The target is the hemerythrin HHE cation binding domain-containing protein from Litoreibacter.

Target sequence: MTGSHRRIGYFHSARELGNPLDFLVEDNTRERGICDLLDQIAQSAAPEAADVTTVITYLKEELPLHLQDENEDLVPLMRLRCKAEDRIDDVITRLHSNHGHAMVDLPAIVSLLGKATPMSQRTRRMIRNFASHARSHISVENAILLPIARVRLKANDLDKMRRHMLERRGLHRVIG

Starting binder sequence: SKKGLSDEEKEENKEMIKLAARTFKLYAPYLIEEGKENGEDPDSVLEKIKDQFQALVDFVNSV

Computed backbone of the complex, before any changes:
């Protein structure tokens, strides 16, 4: 993204980050909207350029950060803090499967969406499959992973997540 | 809707619904208490929990 991207306002202060689990829920809300756009694009004979740009920007700029927050901090912390009754390994296995499916096609989707040529049915199917796996990931995260995280994670865990989220986004110096 | 989910994928979706239902049953009281600490009333918190569960059910039914 060359210069047209603005930083997401929801992340410009430590106070607004507050509980990092709330930020992840907000990310998931945005991603569900992206999934809706992906399905609209896959159905359209001539997708709106603004919709395509919105999707490409999210997939290139925001999705990798969300997945880093999840994979580098949230998942290891959940393995550390959860009890056997939480069945967290089953949840993580499902999230890993959805993540793997989504990431396989991501470079191709970004490339194909950026072209002026009409989309093939194979491309439309690839887009729909990506959105389906993304929705599954969001649903499991929102309905299972994050509720358990709110109960299990300690204040120090949340501090660590908050610090890493800021660092990944280049905001740690501004906030202090 | 999309066809083509394997029998394994369908079974995994059913297991995730069961786990989500169990999660809400076990943790709803804690989530309501957390919401109170953040200024949310219990009905608002419960509606959010219901919405998250319904979103998972809707996903399963769409495939």
């Amino acid at each position: 993204m060359t210069g047209s991207h603005r930083r997401i306002g929801y992340f410009h202060s430590a106070r607004e980050l507050g509980n990092p689990l709330d930020f992840l829920v907000e990310d998931n809300t945005r991603e569900r909207g992206i999934c809706d756009l992906l399905d609209q694009i896959a159905q359209s004979a001539a997708p709106e350029a603004a919709d395509v740009t919105t999707v490409i920007t999210y997939l290139k700029e925001e999705l990798p950060l969300h997945l880093q927050d999840e994979n580098e901090d949230l998942v290891p912390l959940m393995r550390l803090r959860c009890k056997a009754e939480d069945r967290i390994d089953d949840v993580i296995t499902r999230l890993h499967s959805n993540h793997g499916h989504a990431m396989v096609d991501l470079p191709a989707i970004v490339s194909l969406l950026g072209k002026a040529t009409p989309m093939s049915q194979r491309t439309r199917r690839m887009i729909r499959n990506f959105a389906s796996h993304a929705r599954s990931h969001i649903s499991v995260e929102n309905a299972i992973l994050l509720p358990i995280a709110r109960v299990r994670l300690k204040a120090n865990d949340l501090d660590k997540m908050r610090r890493h989220m800021l660092e990944r986004r280049g905001l740690h110096r501004v906030i202090g | 809707s999309k066809k083509g989910l394997s029998d394994e994928e369908k079974e995994e979706n059913k297991e995730m619904i069961k786990l989500a239902a169990r999660t809400f049953k076990l943790y709803a009281p804690y989530l309501i208490e957390e919401g109170k600490e953040n200024g949310e009333d219990p009905d608002s918190v419960l509606e959010k929990i219901k919405d998250q569960f319904q979103a998972l059910v809707d996903f399963v039914n769409s495939v």

All structures and binding effects described here are computed, not measured.

## Variant 1

The first variant is R22→Y + T23→Y, in the binder's first helix. R22 hydrogen-bonds to the backbone of target E85, and T23 grazes target A143, I144, P147 and I148. The variant is thought to leave the binder far less able to bind than the starting design, which remains the baseline. No reliable pose emerges. Aromatic rings may be too bulky here, particularly beside the nonpolar patch facing position 23.

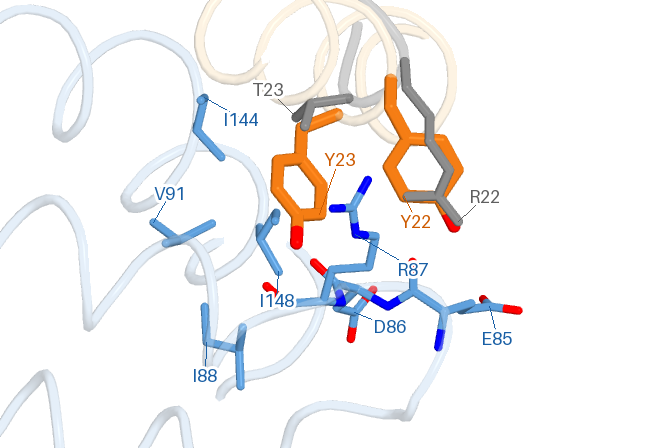
R22→Y + T23→Y laid onto the baseline pose near target E85, I144 and I148, with old side chains gray, new ones orange and target residues blue. These views use one predicted model apiece and draw its polar contacts as dashes; the text goes by what most predictions agree on, which may be fewer bonds.

## Variant 2

L19→F + F59→M alters both helices. L19 rests against target R87, V91 and I144, and F59 against target S132, R135 and S136. Modelled in the complex, the variant seems about as strong as the baseline, which is kept. F19 adds target D90 to the leucine's partners, while M59 retains only S136. Gains and losses may cancel.

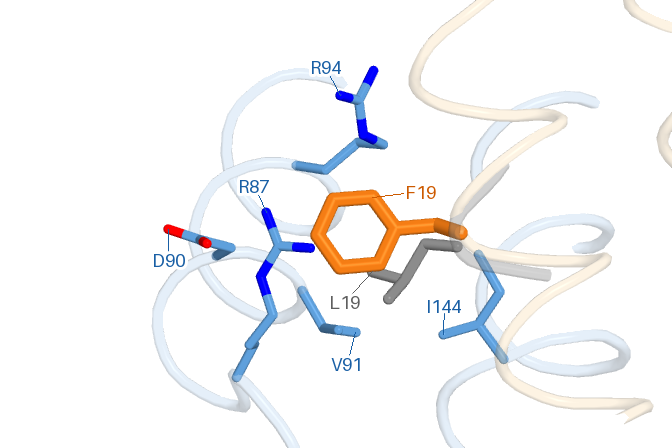
L19→F beside target R87, D90, V91 and I144.

## Variant 3

In T23→V + F24→W + L56→Y, T23 skims the target's nonpolar patch, F24 has no stable target partner, and L56, in the second helix, lies against target S139 and A143. Should these substitutions be made, recognition is predicted to deteriorate, so they are dropped. The complex is too uncertain to assign blame, although either large ring could disturb packing.

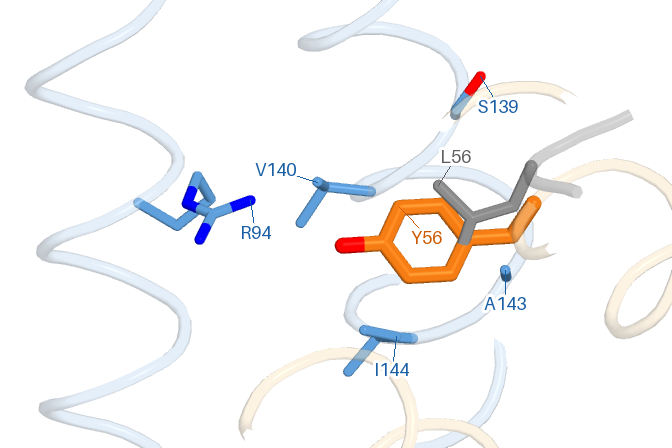
L56→Y near target S139, V140 and A143.

## Variant 4

F53→Y + L56→F changes the second helix, where F53 makes no steady target contact and L56 meets target S139 and A143. With both in place, the binder is expected to bind worse than the baseline. Y53 brushes target A143, and F56 adds target V140 to the leucine's contacts. The added contact does not explain the decline.

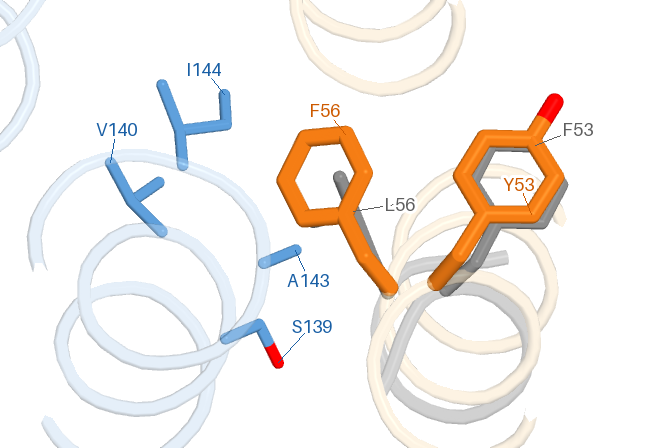
F53→Y + L56→F beside target S139, V140 and A143.

## Variant 5

E12→L + L31→M spans the first helix. E12 shares a backbone hydrogen bond with target R94, and L31 sits against target P147 and R150. Against the baseline, predicted binding is much weaker, and no dependable pose is found. Removing an acid near R94 could be costly, as could a more flexible side chain at 31.

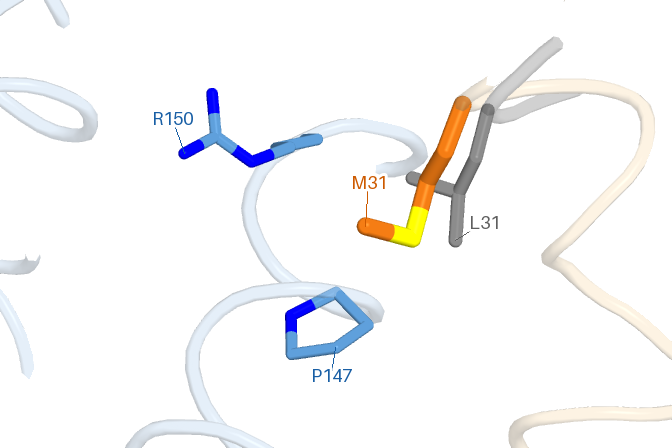
L31→M near target P147 and R150.

## Variant 6

L19→H + T23→V replaces the leucine touching target R87, V91 and I144 and the threonine at the edge of the nonpolar patch. The computed verdict is strongly favorable, and this variant becomes the baseline.

H19 hydrogen-bonds to the backbone of target D86 and still meets R87 and I144, while V23 settles against target P147 and I148. Binder Y27 gains a hydrogen bond to target R152, and binder E12 loses its bond to target R94. Valine has threonine's shape with a methyl in place of the hydroxyl, which plausibly suits this nonpolar surface, though the two substitutions are not separated here.

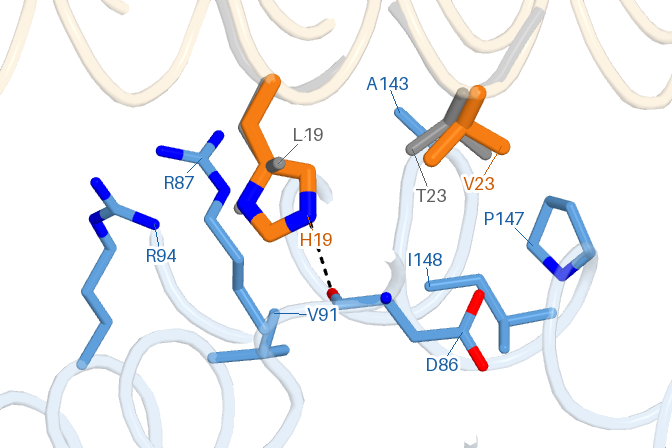
L19→H + T23→V among target D86, R87, P147 and I148.

## Variant 7

V23→W + L31→Y enlarges two first-helix residues: V23, against target P147 and I148, and L31, against target P147 and R150. The variant is predicted to be far less able to bind, and the baseline stands. It yields no trustworthy pose. Crowding is a reasonable inference, since both rings must fit around the same target proline.

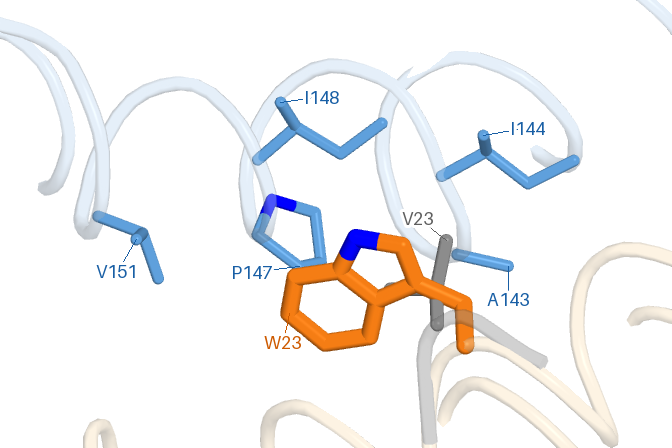
V23→W near target I144, P147 and I148.

## Variant 8

In A20→L + L56→G, the original alanine contacts target I144, and the leucine target S139 and A143. As modelled, the variant seems a much weaker binder than the baseline, with no well-defined pose. Leucine may overfill the alanine's space, while glycine removes a packing side chain and tends to destabilize helices.

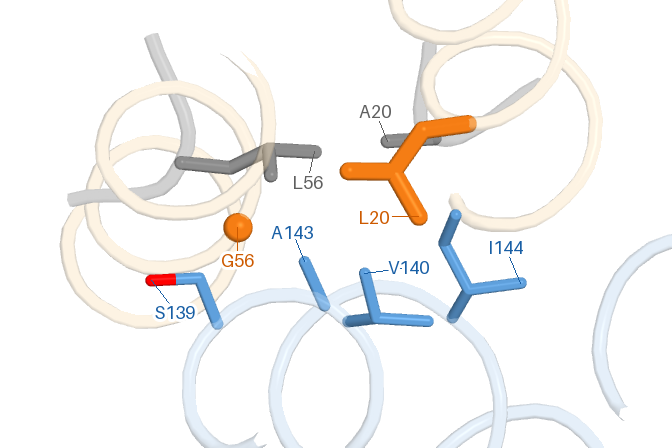
A20→L + L56→G laid onto the baseline pose near target S139, A143 and I144.

## Variant 9

Next comes H19→L + R22→K + F53→Y. H19 bonds to the backbone of target D86, R22 bonds to that of target E85, and F53 grazes target A143. With these substitutions, recognition is expected to continue about unaltered, and the baseline is retained. L19 gives up the hydrogen bond but still touches target R87 and I144, while K22 and Y53 reproduce their predecessors' contacts. The histidine's bond therefore looks dispensable.

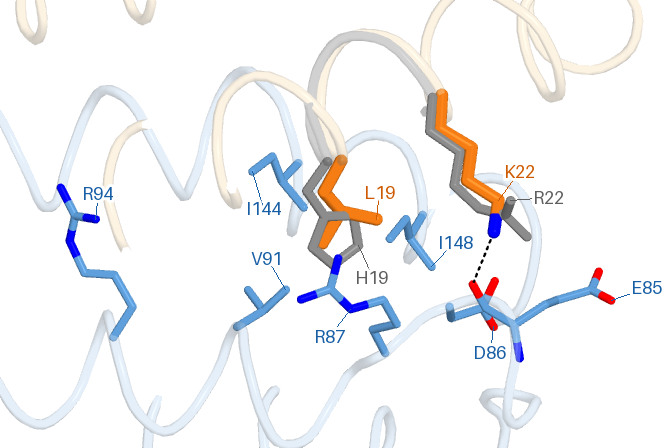
H19→L + R22→K near target E85, D86, R87 and I144.

## Variant 10

E34→D + A55→L affects two peripheral residues: E34 lightly touches target R150, and A55 target R32 and S139. The binder is predicted to bind worse than the baseline. D34 still skims R150, L55 leans on R32, and binder Q52 gains a hydrogen bond to target N142. These contacts offer no clear explanation, though aspartate is less favorable in a helix than glutamate.

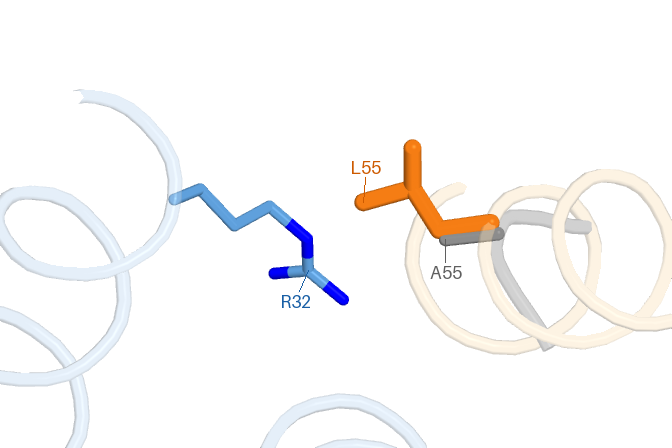
A55→L beside target R32.

## Variant 11

Y30→V + L56→T shrinks a residue in each helix. Y30 covers target V151, and L56 meets target S139 and A143. Relative to the baseline, computed binding is far weaker. V30 hardly reaches V151, and T56 keeps only S139. The shorter side chains probably leave nonpolar surface uncovered, despite a new contact between binder V23 and target I144.

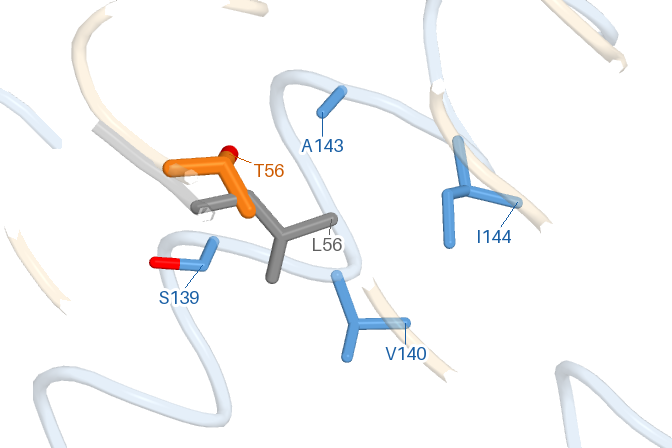
L56→T near target S139 and A143.

## Variant 12

H19→L + V63→Q replaces the histidine bonded to the backbone of target D86 and the terminal valine that brushes target S132. The predicted verdict is favorable, and the variant becomes the baseline.

L19 lies against target R87 and I144, and Q63 still only skims S132. Binder E12, M16 and R22 gain packing against target R94, I144 and E85, respectively, while M16 leaves target V140. Since variant 9 also restores leucine without a gain, the polar terminus may contribute, but the accompanying substitutions differ. V23, now the only surviving change from variant 6, looks the likelier source of that earlier advance.

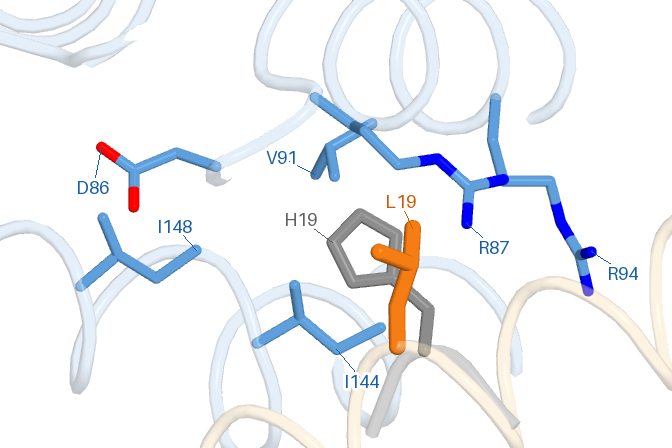
H19→L near target D86, R87 and I144.

## Variant 13

In S6→T + V23→T + L56→F, loop residue S6 has no lasting target contact, V23 meets target P147 and I148, and L56 meets target S139 and A143. The variant is thought to be much less able to bind than the baseline. T6 stays uninvolved, T23 loses I148, and F56 again reaches target V140. A hydroxyl returned to the nonpolar patch may be costly, but F56 also features in the predicted decline of variant 4.

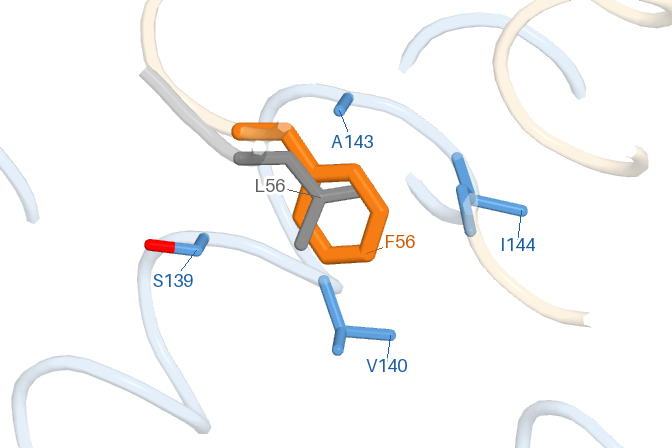
L56→F beside target S139, V140 and A143.

## Variant 14

E12→W + E15→Q + L56→H replaces E12, which lies against target R94, E15, which forms a salt bridge with target R87, and L56, beside target S139 and A143. In the model this seems a far weaker binder than the baseline, and its pose is unresolved. Removing acids that face arginines probably sacrifices attraction, and polar histidine may substitute poorly for leucine.

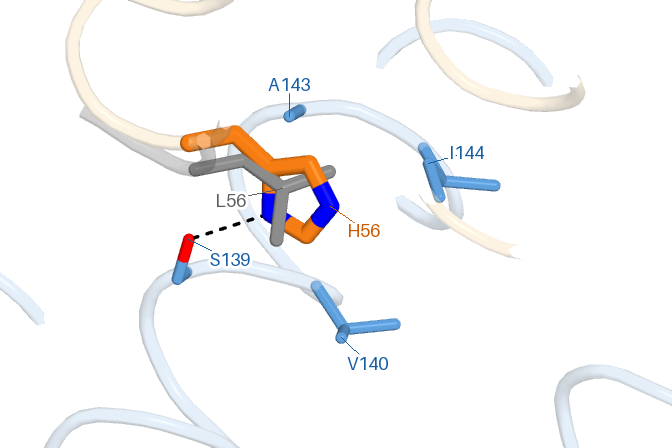
L56→H near target S139, V140 and A143.

## Variant 15

In E34→Q + F53→K + A55→I, E34 rests against target R150, while F53 and A55 only graze target A143 and S139, respectively. Should all three be made, recognition is predicted to improve greatly, and the variant becomes the baseline.

The pose shifts. I55 fits against target N142 and A143, whereas Q34 and K53 have no steady target partner. Binder V23 gains target I144, and binder L26 gains target V151. Binder R22 loses its bond to target E85 and approaches the like-charged R87, and binder E12 and M16 leave target R94 and I144, respectively. Branched isoleucine may anchor the new arrangement, where leucine in variant 10 reaches target R32 instead, but Q34 and K53 could also drive the shift.

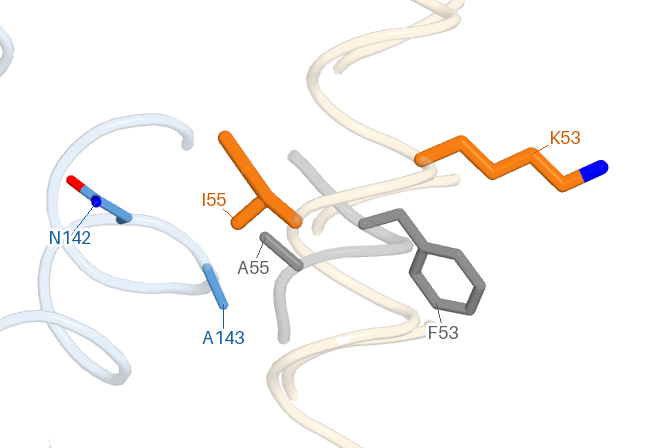
F53→K + A55→I near target N142 and A143, with the old binder laid onto the new pose.

## Variant 16

M16→R + Q52→R replaces a methionine now against target D90 and a glutamine hydrogen-bonded to the backbone of target N142. With these in place, the binder is expected to bind far worse than the baseline. The pose moves: R16 meets target S111, R52 has no stable partner, and binder N13, E15 and A20 lose target R94, R87 and I144, respectively. Added positive charge may be unwelcome on this arginine-rich surface.

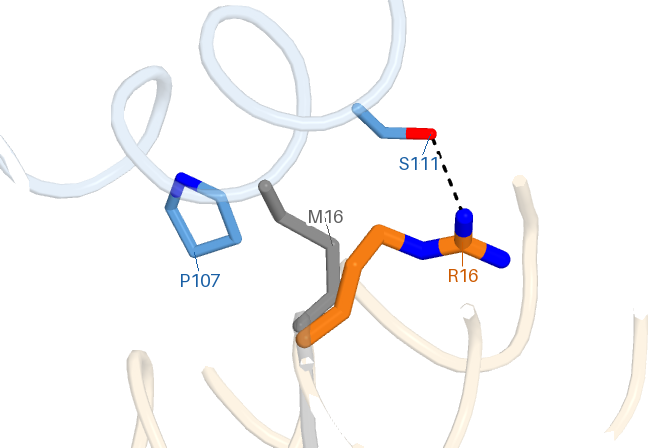
M16→R near target P107 and S111, with the old binder laid onto the new pose.

## Variant 17

N13→E + V23→F alters N13, which hydrogen-bonds to target R94, and V23, which nestles among target I144, P147 and I148. Compared with the baseline, predicted binding is much weaker, and no credible pose results. Glutamate could in principle pair with R94, so suspicion falls more on phenylalanine, which may crowd the patch as tyrosine and tryptophan appear to.

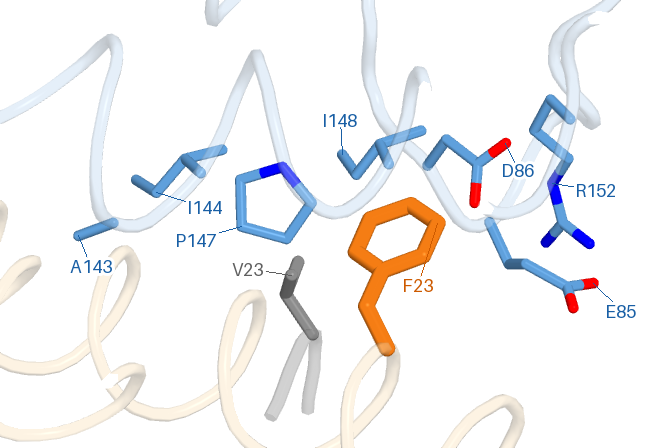
V23→F laid onto the baseline pose near target I144, P147 and I148.

## Variant 18

M16→E + L26→R puts charges in place of M16, against target D90, and L26, against target V151. The computed verdict is strongly unfavorable, and the baseline stands. In a shifted pose, E16 meets target R94 and V140, while R26 forms a salt bridge with target E85 but lies close to the like-charged R152. Binder N13 loses its bond to target R94. New polar contacts apparently fail to compensate for repulsion and the disturbed packing.

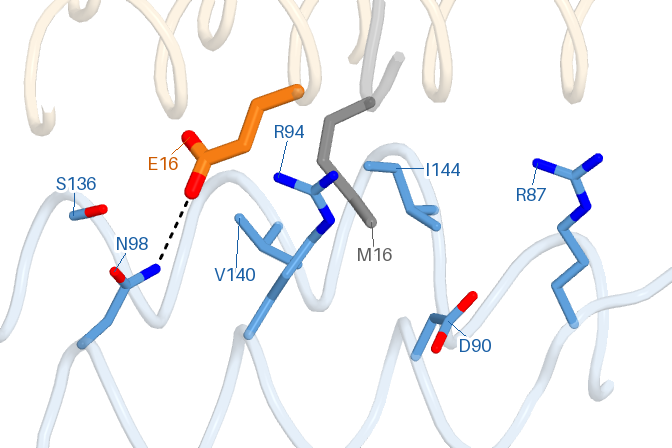
M16→E near target D90, R94 and V140.

## The resulting design and what the target favors

The best design is variant 15, which carries T23→V + E34→Q + F53→K + A55→I + V63→Q. It has a confidently modelled interface and is predicted to bind far better than the starting design.

Final binder sequence: SKKGLSDEEKEENKEMIKLAARVFKLYAPYLIEQGKENGEDPDSVLEKIKDQKQILVDFVNSQ

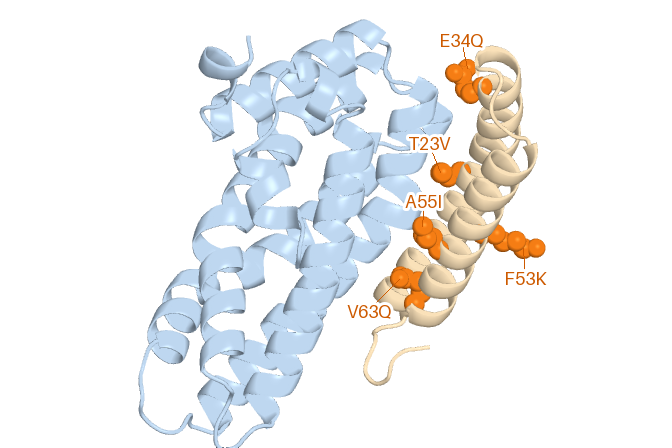
The whole final complex, with the target pale blue, the binder pale orange and side chains that differ from the start as orange spheres.

The predictions favor close nonpolar packing along the target helix bearing A143, I144, P147, I148 and V151. Binder position 23 is central and appears to need a compact hydrophobe such as valine. Around it, L19 and the small A20 meet target I144, L26 and Y30 cover target V151, and Y27 lies against target P147 and R150. From the second helix, I55 meets target N142 and A143, and F59 spans target S139 to I144. Position 19 seems comparatively tolerant, accepting leucine, histidine or phenylalanine.

At the margins, the models favor polar partners: binder E15 for target R87, N13 and Q63 for target R94, Q52 for the backbone of target N142, and the tyrosines at 27 and 30 for target R150.

The predictions argue against aromatic rings at binder position 23, charges at 16 and 26, and a shortened side chain at 30. Every variant replacing L56 is also predicted to bind worse, although that residue is not among the final design's main contacts. Because the substitutions always come in combinations, these preferences remain inferences.